Nanobody substitutions against a bacterial DUF4129 domain-containing protein

The target, a DUF4129 domain-containing protein: MIRRYRRWRWWQAVGLAQLRIMAIEHWDPLNVYDSPKDAAVYDPYLERAGRMLRRGKGSDSLARYLGNVRTKAMHLDESETTDELFADRVVAWYSLEAPG

The starting nanobody, numbered sequentially along its chain: QVQLQESGGGLVQAGGSLRLSCAASGRTFSISAMGWFRQAPGKEREFVAAISLKTGYTNYADSVKGRFTISRDNAKNTVYLQMNSLKPEDTAVYYCAALSFEGPRSSSVYWGQGTQVTVSS

In silico complex, binder last:
Amino acid sequence: MIRRYRRWRWWQAVGLAQLRIMAIEHWDPLNVYDSPKDAAVYDPYLERAGRMLRRGKGSDSLARYLGNVRTKAMHLDESETTDELFADRVVAWYSLEAPG
Amino acid sequence: QVQLQESGGGLVQAGGSLRLSCAASGRTFSISAMGWFRQAPGKEREFVAAISLKTGYTNYADSVKGRFTISRDNAKNTVYLQMNSLKPEDTAVYYCAALSFEGPRSSSVYWGQGTQVTVSS
Repeated sequence: MIRRYRRWRWWQAVGLAQLRIMAIEHWDPLNVYDSPKDAAVYDPYLERAGRMLRRGKGSDSLARYLGNVRTKAMHLDESETTDELFADRVVAWYSLEAPG
Repeated sequence: QVQLQESGGGLVQAGGSLRLSCAASGRTFSISAMGWFRQAPGKEREFVAAISLKTGYTNYADSVKGRFTISRDNAKNTVYLQMNSLKPEDTAVYYCAALSFEGPRSSSVYWGQGTQVTVSS
């Protein structure tokens, strides 16, 4: 209980902002890297990713979610390797940075 | 830009102890956290322990809580994993990882080569 609440408060203050940086740099399906004012465009999807991470979901689940975002929400072609590599990075990041 | 070197792995009997080390070199000033993951044959890589190099806060996987302790020496850019009360199920290749934010739009996760830990019954 306290750990999950602490992680949620950290997410609101720091975590989302860090994941946004990672998404723009390493995932970026809408190619908004050159437009910093659009940095929050992914936030709805990153918030759901955050909920999955807090629930202990792993890289495979996250990669499937990111693939659905790409193809179904954004109407883009599959990029399975990109989504898998980003999911692995995100899980490692969350494991390393989120408070215990 | 960051290199990680693990050491301290080996063969130990169940109930024994080992201490792993991971030294970071290169552009280490941007490392915010370091930690350990492990991968057993036929299994996915799993989180073991992490420490913030900024705050010293630690986090552990439930399976190792109370038996493993992560610590740091910021002067040497080194983290340690003290592994006590080892069990055969702790047998795995242990990987050091470092999280770095190198700029306002730049981040990296770096990995070591891994060190084998084998716990015999």

All structures and effects described here are computed predictions, not measurements.

1. The starting design is the incumbent, the best so far, and the first candidate changes it by Gly35Lys/Phe101Met. Binder Gly35, in CDR1, grazes target Leu96, while Phe101, in CDR3, rests against target Gln18 and Ile21. Predicted binding is weaker. The candidate has no reliable placement on the target; a long, charged lysine may fit poorly beside leucine, though the loss of the aromatic ring could also matter.

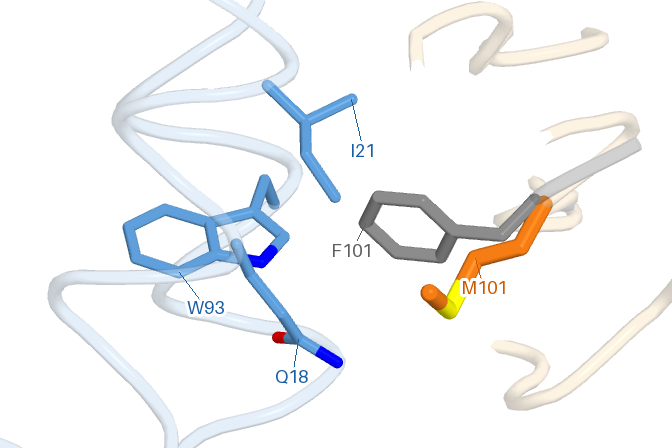
Phe101Met overlaid on the incumbent's pose near target Gln18, Ile21 and Trp93, with the old side chain gray, the new one orange and target residues blue. In every panel, a dashed line is a polar contact in that particular model; only those that persist from model to model count as bonds in the text.

2. Ser107Asp/Val109Tyr alters CDR3. Binder Ser107 hydrogen-bonds to target Glu25 and His26 through its backbone, with a further bond to Glu25, and Val109 lightly touches target Arg89 and Ala92. The pair weakens predicted binding and leaves the pose uncertain. Aspartate may be repelled by Glu25, or tyrosine may be too bulky.

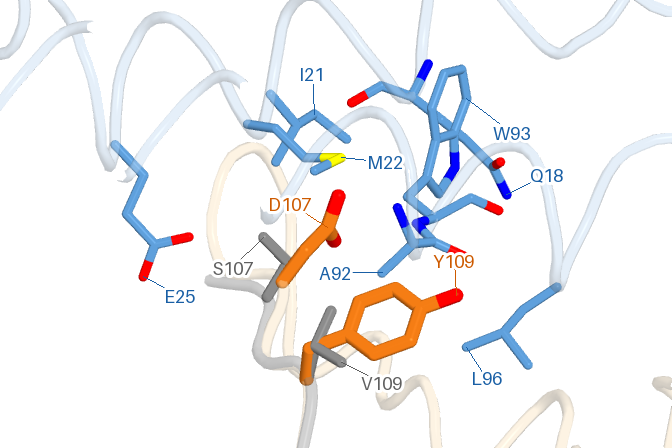
Ser107Asp/Val109Tyr overlaid on the incumbent's pose, with target Glu25, Ala92 and Trp93.

3. In Ala98Pro/Val109Leu, both original CDR3 residues make only marginal contact, Ala98 with target Leu96 and Val109 with target Arg89 and Ala92. Binding is predicted to be weaker, and no dependable pose emerges. Proline removes a backbone hydrogen-bond donor and could distort the base of the loop, but its effect cannot be separated from that of leucine.

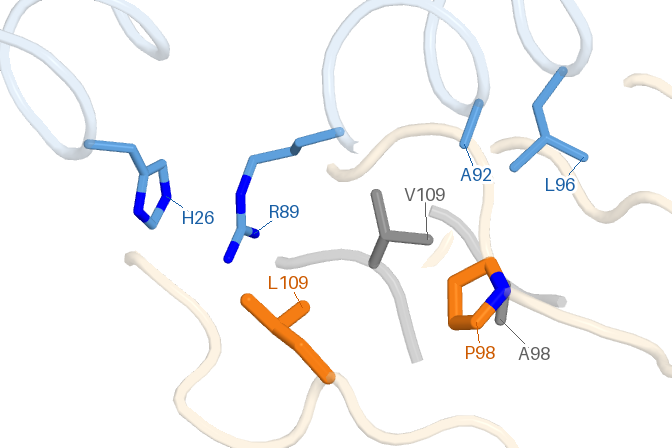
Ala98Pro/Val109Leu overlaid on the incumbent's pose, near target Arg89, Ala92 and Leu96.

4. Ala97Gly/Ser107Asn replaces a CDR3 alanine that brushes target Leu96 and the serine bonded to target Glu25 and His26. This candidate has weaker predicted binding. Its placement is too uncertain to assign contacts, although glycine might loosen the start of the loop.

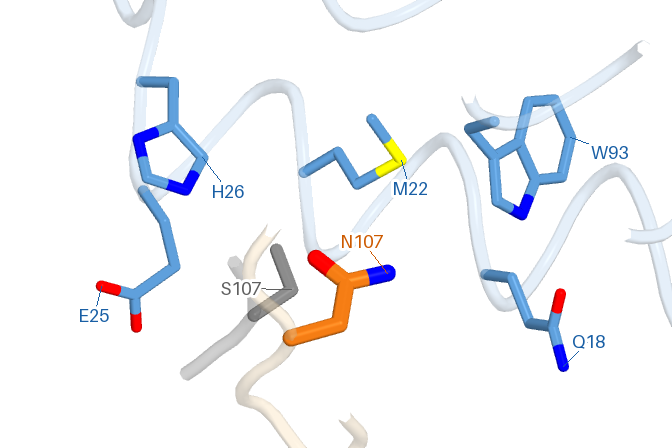
Ser107Asn near target Met22, Glu25 and His26.

5. Ser32Tyr/Phe101Leu changes CDR1 and CDR3 together. Binder Ser32 hydrogen-bonds to target Glu97, and Phe101 lies against target Gln18 and Ile21. Predicted binding comes out weaker, without a trustworthy pose. Tyrosine holds its hydroxyl much farther out than serine, and leucine offers less flat surface than phenylalanine, so either could be responsible.

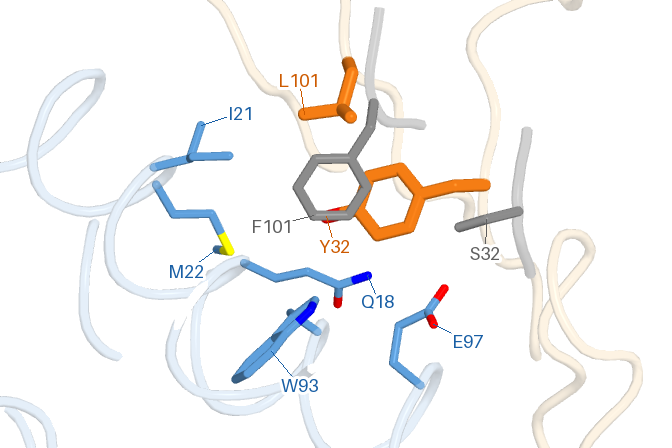
Ser32Tyr/Phe101Leu with target Gln18, Ile21 and Glu97.

6. Ser32Asp/Pro104Arg exchanges the serine bonded to target Glu97 and a CDR3 proline that skims target Ile21. The result is weaker predicted binding and an unresolved pose. Aspartate would bring negative charge close to Glu97, and removing proline may make CDR3 more flexible.

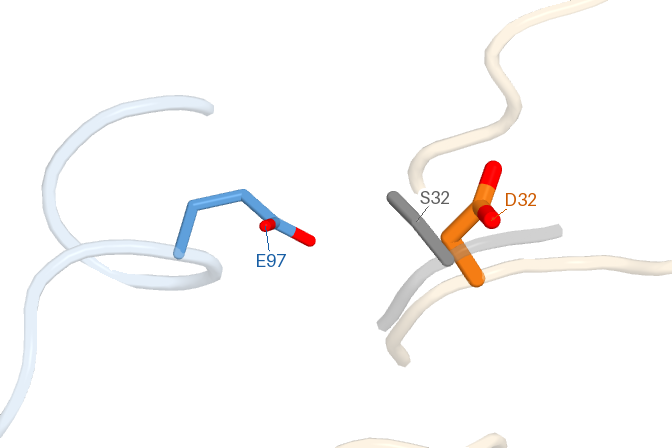
Ser32Asp beside target Glu97.

7. Ser32Thr/Pro104Tyr varies the same binder positions, next to target Glu97 and Ile21 respectively. Predicted binding weakens, and the binder finds no convincing placement. Threonine keeps a hydroxyl, which raises the possibility that losing Pro104 matters in both candidates, but neither tests that substitution alone.

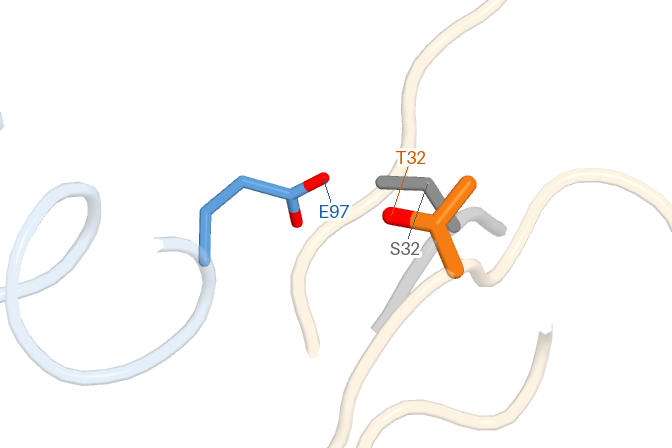
Ser32Thr beside target Glu97.

8. Arg105Thr/Ser107Gly shortens two CDR3 side chains. Binder Arg105 lies against Tyr33 in a target loop and hydrogen-bonds to its backbone, while Ser107 bonds to Glu25 and His26 on a target helix. Predicted binding is much stronger, and this candidate becomes the incumbent. Thr105 only grazes target Ile21 and Glu25, and Gly107 keeps the backbone bonds, so the serine hydroxyl appears dispensable. Elsewhere, binder Phe101 gains contact with target Met22, Ser108 bonds to target Arg89, and Val109 settles against target Ala92, while binder Asn59 leaves target Gly100. CDR3 may be seating better against the helices, though neither substitution can be credited alone.

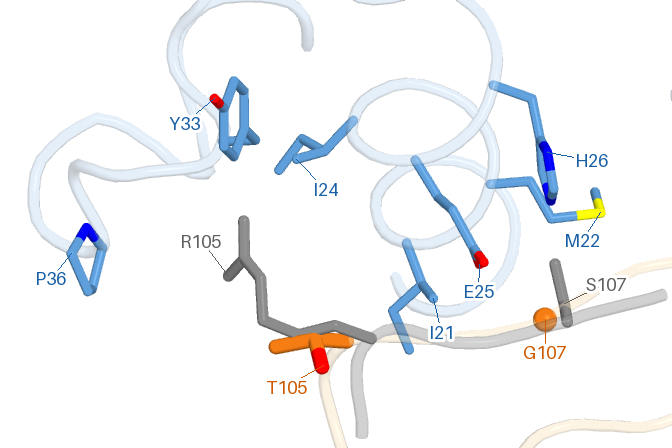
Arg105Thr/Ser107Gly with target Ile21, Glu25, His26 and Tyr33.

9. Thr105Arg/Gly107Val acts on the threonine near target Ile21 and Glu25 and the glycine whose backbone bonds to target Glu25 and His26. Relative to the incumbent, predicted binding is weaker. Arg105 regains its bond to the target Tyr33 backbone, and Val107 keeps the backbone bonds while contacting target Ile21 and Met22. However, the pose shifts: binder Phe101 loses target Ile21 and Trp93, and binder Ser108 loses target Arg89. Valine branches close to the backbone and may nudge the loop aside, so new local contacts need not mean a net gain.

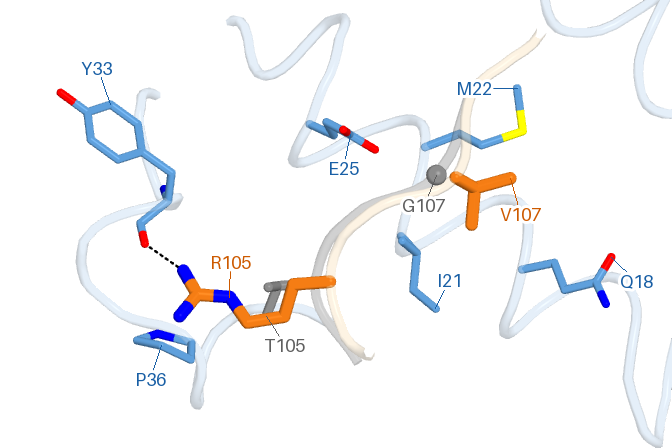
Thr105Arg/Gly107Val with target Ile21, Met22, Glu25 and Tyr33.

10. Gly107Met/Val109Asn replaces the same glycine and a valine that, in the incumbent, nestles among target Arg89, Ala92, Trp93 and Leu96. Predicted binding becomes far weaker, with no credible pose. A polar asparagine on this largely nonpolar patch is a plausible cause, though methionine may contribute.

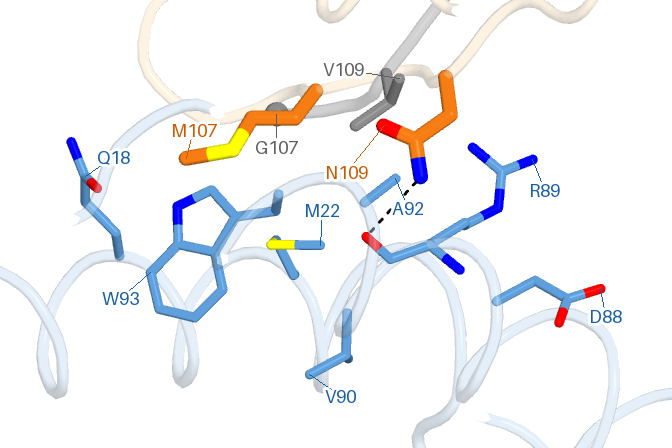
Gly107Met/Val109Asn with target Met22, Arg89, Ala92 and Trp93.

11. Ser52Lys/Gly107Leu pairs a CDR2 position that has no consistent target contact with the glycine bonded to target Glu25 and His26. Stronger predicted binding makes this the new incumbent. Lys52 lies along target Glu97 and hydrogen-bonds to its backbone. Leu107 retains the backbone bonds and adds contact with target Gln18 and Met22. Binder Glu44 also bonds to the backbone of target Ser59, whereas binder Phe101 gives up target Ile21, Met22 and Trp93. Lysine's reach and leucine's nonpolar surface probably outweigh that loss, in unknown shares.

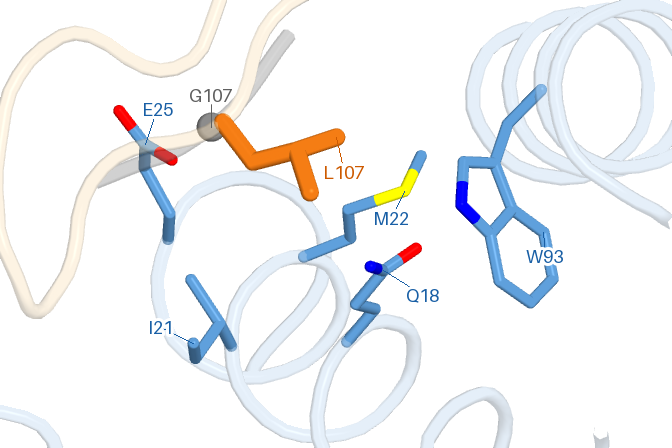
Gly107Leu among target Gln18, Ile21, Met22 and Glu25.

12. Gly35Tyr/Leu99Gly enlarges the binder residue that grazes target Leu96 and strips the CDR3 side chain lying against target Trp93 and Glu97. Binding is predicted to be much weaker, and the pose is no longer well defined. Tyrosine may crowd the target helix, while glycine would leave a gap where leucine covered Trp93.

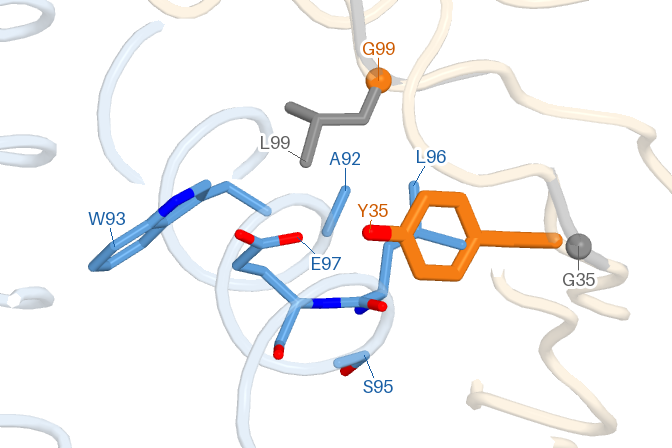
Gly35Tyr/Leu99Gly overlaid on the incumbent's pose, with target Trp93, Leu96 and Glu97.

13. With Tyr57Pro/Leu99Phe, the outgoing residues are a CDR2 tyrosine in faint contact with target Gly100 and the leucine against target Trp93 and Glu97. Far weaker predicted binding follows, with no settled placement. Phenylalanine keeps the hydrophobic character but may be the wrong shape for this space, and proline could disturb CDR2.

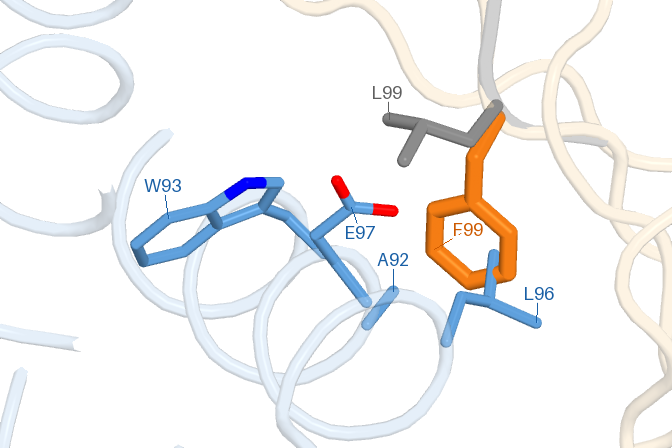
Leu99Phe overlaid on the incumbent's pose, near target Trp93, Leu96 and Glu97.

14. Gly35Tyr/Tyr57Gln changes two binder residues with only light contacts, to target Leu96 and Gly100 respectively. Predicted binding is much weaker, and the pose is unreliable. Every candidate that enlarges Gly35 has lost its pose, which suggests little room beside Leu96, although each carries a second substitution.

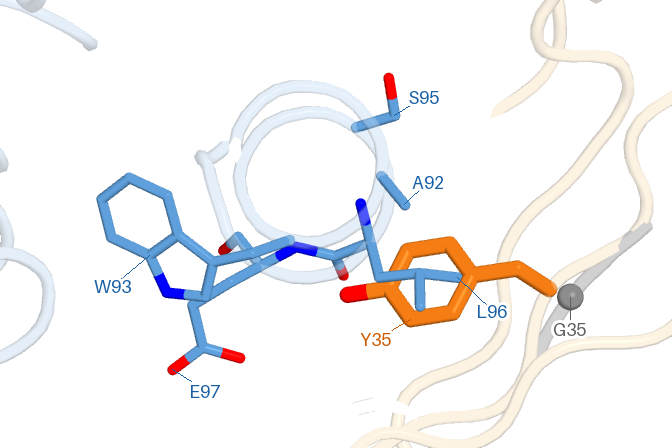
Gly35Tyr overlaid on the incumbent's pose, near target Ala92, Ser95 and Leu96.

15. Phe101Trp/Thr105Arg replaces a phenylalanine now resting only on target Gln18 and the threonine that brushes target Ile21 and Glu25. Predicted binding is stronger, so the candidate takes over as incumbent. Trp101 spans target Gln18 and Ile21, Arg105 bonds to the target Tyr33 backbone, and binder Asp62 forms a salt bridge with target Arg3. The larger ring may recover helix surface that phenylalanine had lost. Arginine at 105 has now appeared in both a gain and a loss, so its value seems to depend on the accompanying residues.

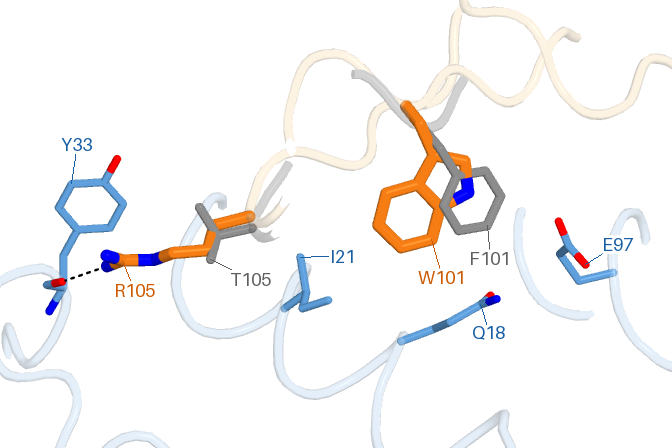
Phe101Trp/Thr105Arg with target Gln18, Ile21 and Tyr33.

16. Arg105Tyr/Ser106Asp changes neighbouring CDR3 residues, which hydrogen-bond to the target Tyr33 backbone and to target Glu25 respectively. The substitutions give weaker predicted binding. Tyr105 merely skims target Ile21 and Glu25, Asp106 puts negative charge close to Glu25, and binder Leu107 loses its backbone bond to that residue. Repulsion probably disturbs this anchor, with the lost Tyr33 bond perhaps adding to the cost.

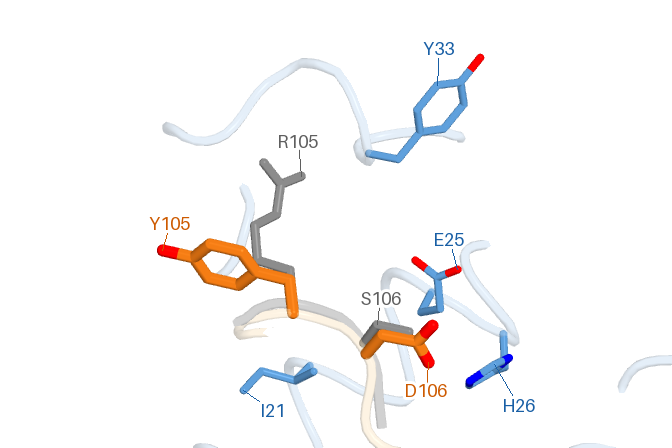
Arg105Tyr/Ser106Asp with target Ile21, Glu25, His26 and Tyr33.

The best design overall is candidate 15, which has a confidently modelled interface and much stronger predicted binding than the start. It carries Ser52Lys, Phe101Trp and Ser107Leu, with Arg105 restored.

Its sequence is: QVQLQESGGGLVQAGGSLRLSCAASGRTFSISAMGWFRQAPGKEREFVAAIKLKTGYTNYADSVKGRFTISRDNAKNTVYLQMNSLKPEDTAVYYCAALSWEGPRSLSVYWGQGTQVTVSS

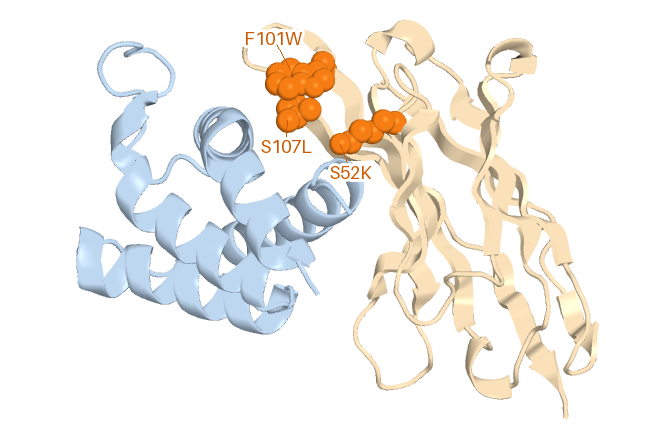
The whole final complex, with the target pale blue, the binder pale orange and side chains that differ from the start as orange spheres.

The predictions favor a binder that covers two helical patches with nonpolar side chains. On target Gln18, Ile21 and Met22, they favor a large aromatic at binder position 101 alongside leucine at 107. On the target helix from Arg89 to Glu97, they favor keeping binder Leu99 and Val109 against Trp93, with framework Phe37, Phe47 and Trp111 and CDR2 Ala50 covering Ala92, Ser95 and Leu96.

Polar contacts hold these patches in register. The backbone of binder residue 107 bonds to target Glu25 and His26, supported by the small, neutral Ser106. Binder Lys52, Arg105 and Tyr57 reach the target backbone at Glu97, Tyr33 and Gly100 respectively, and binder Asp62 pairs with target Arg3.

The predictions disfavor acidic side chains near target Glu25 or Glu97, bulk at binder position 35, a polar residue at 109, and new prolines in the binding loops or the loss of Pro104. Because substitutions were made in pairs, these preferences remain inferences about the individual positions.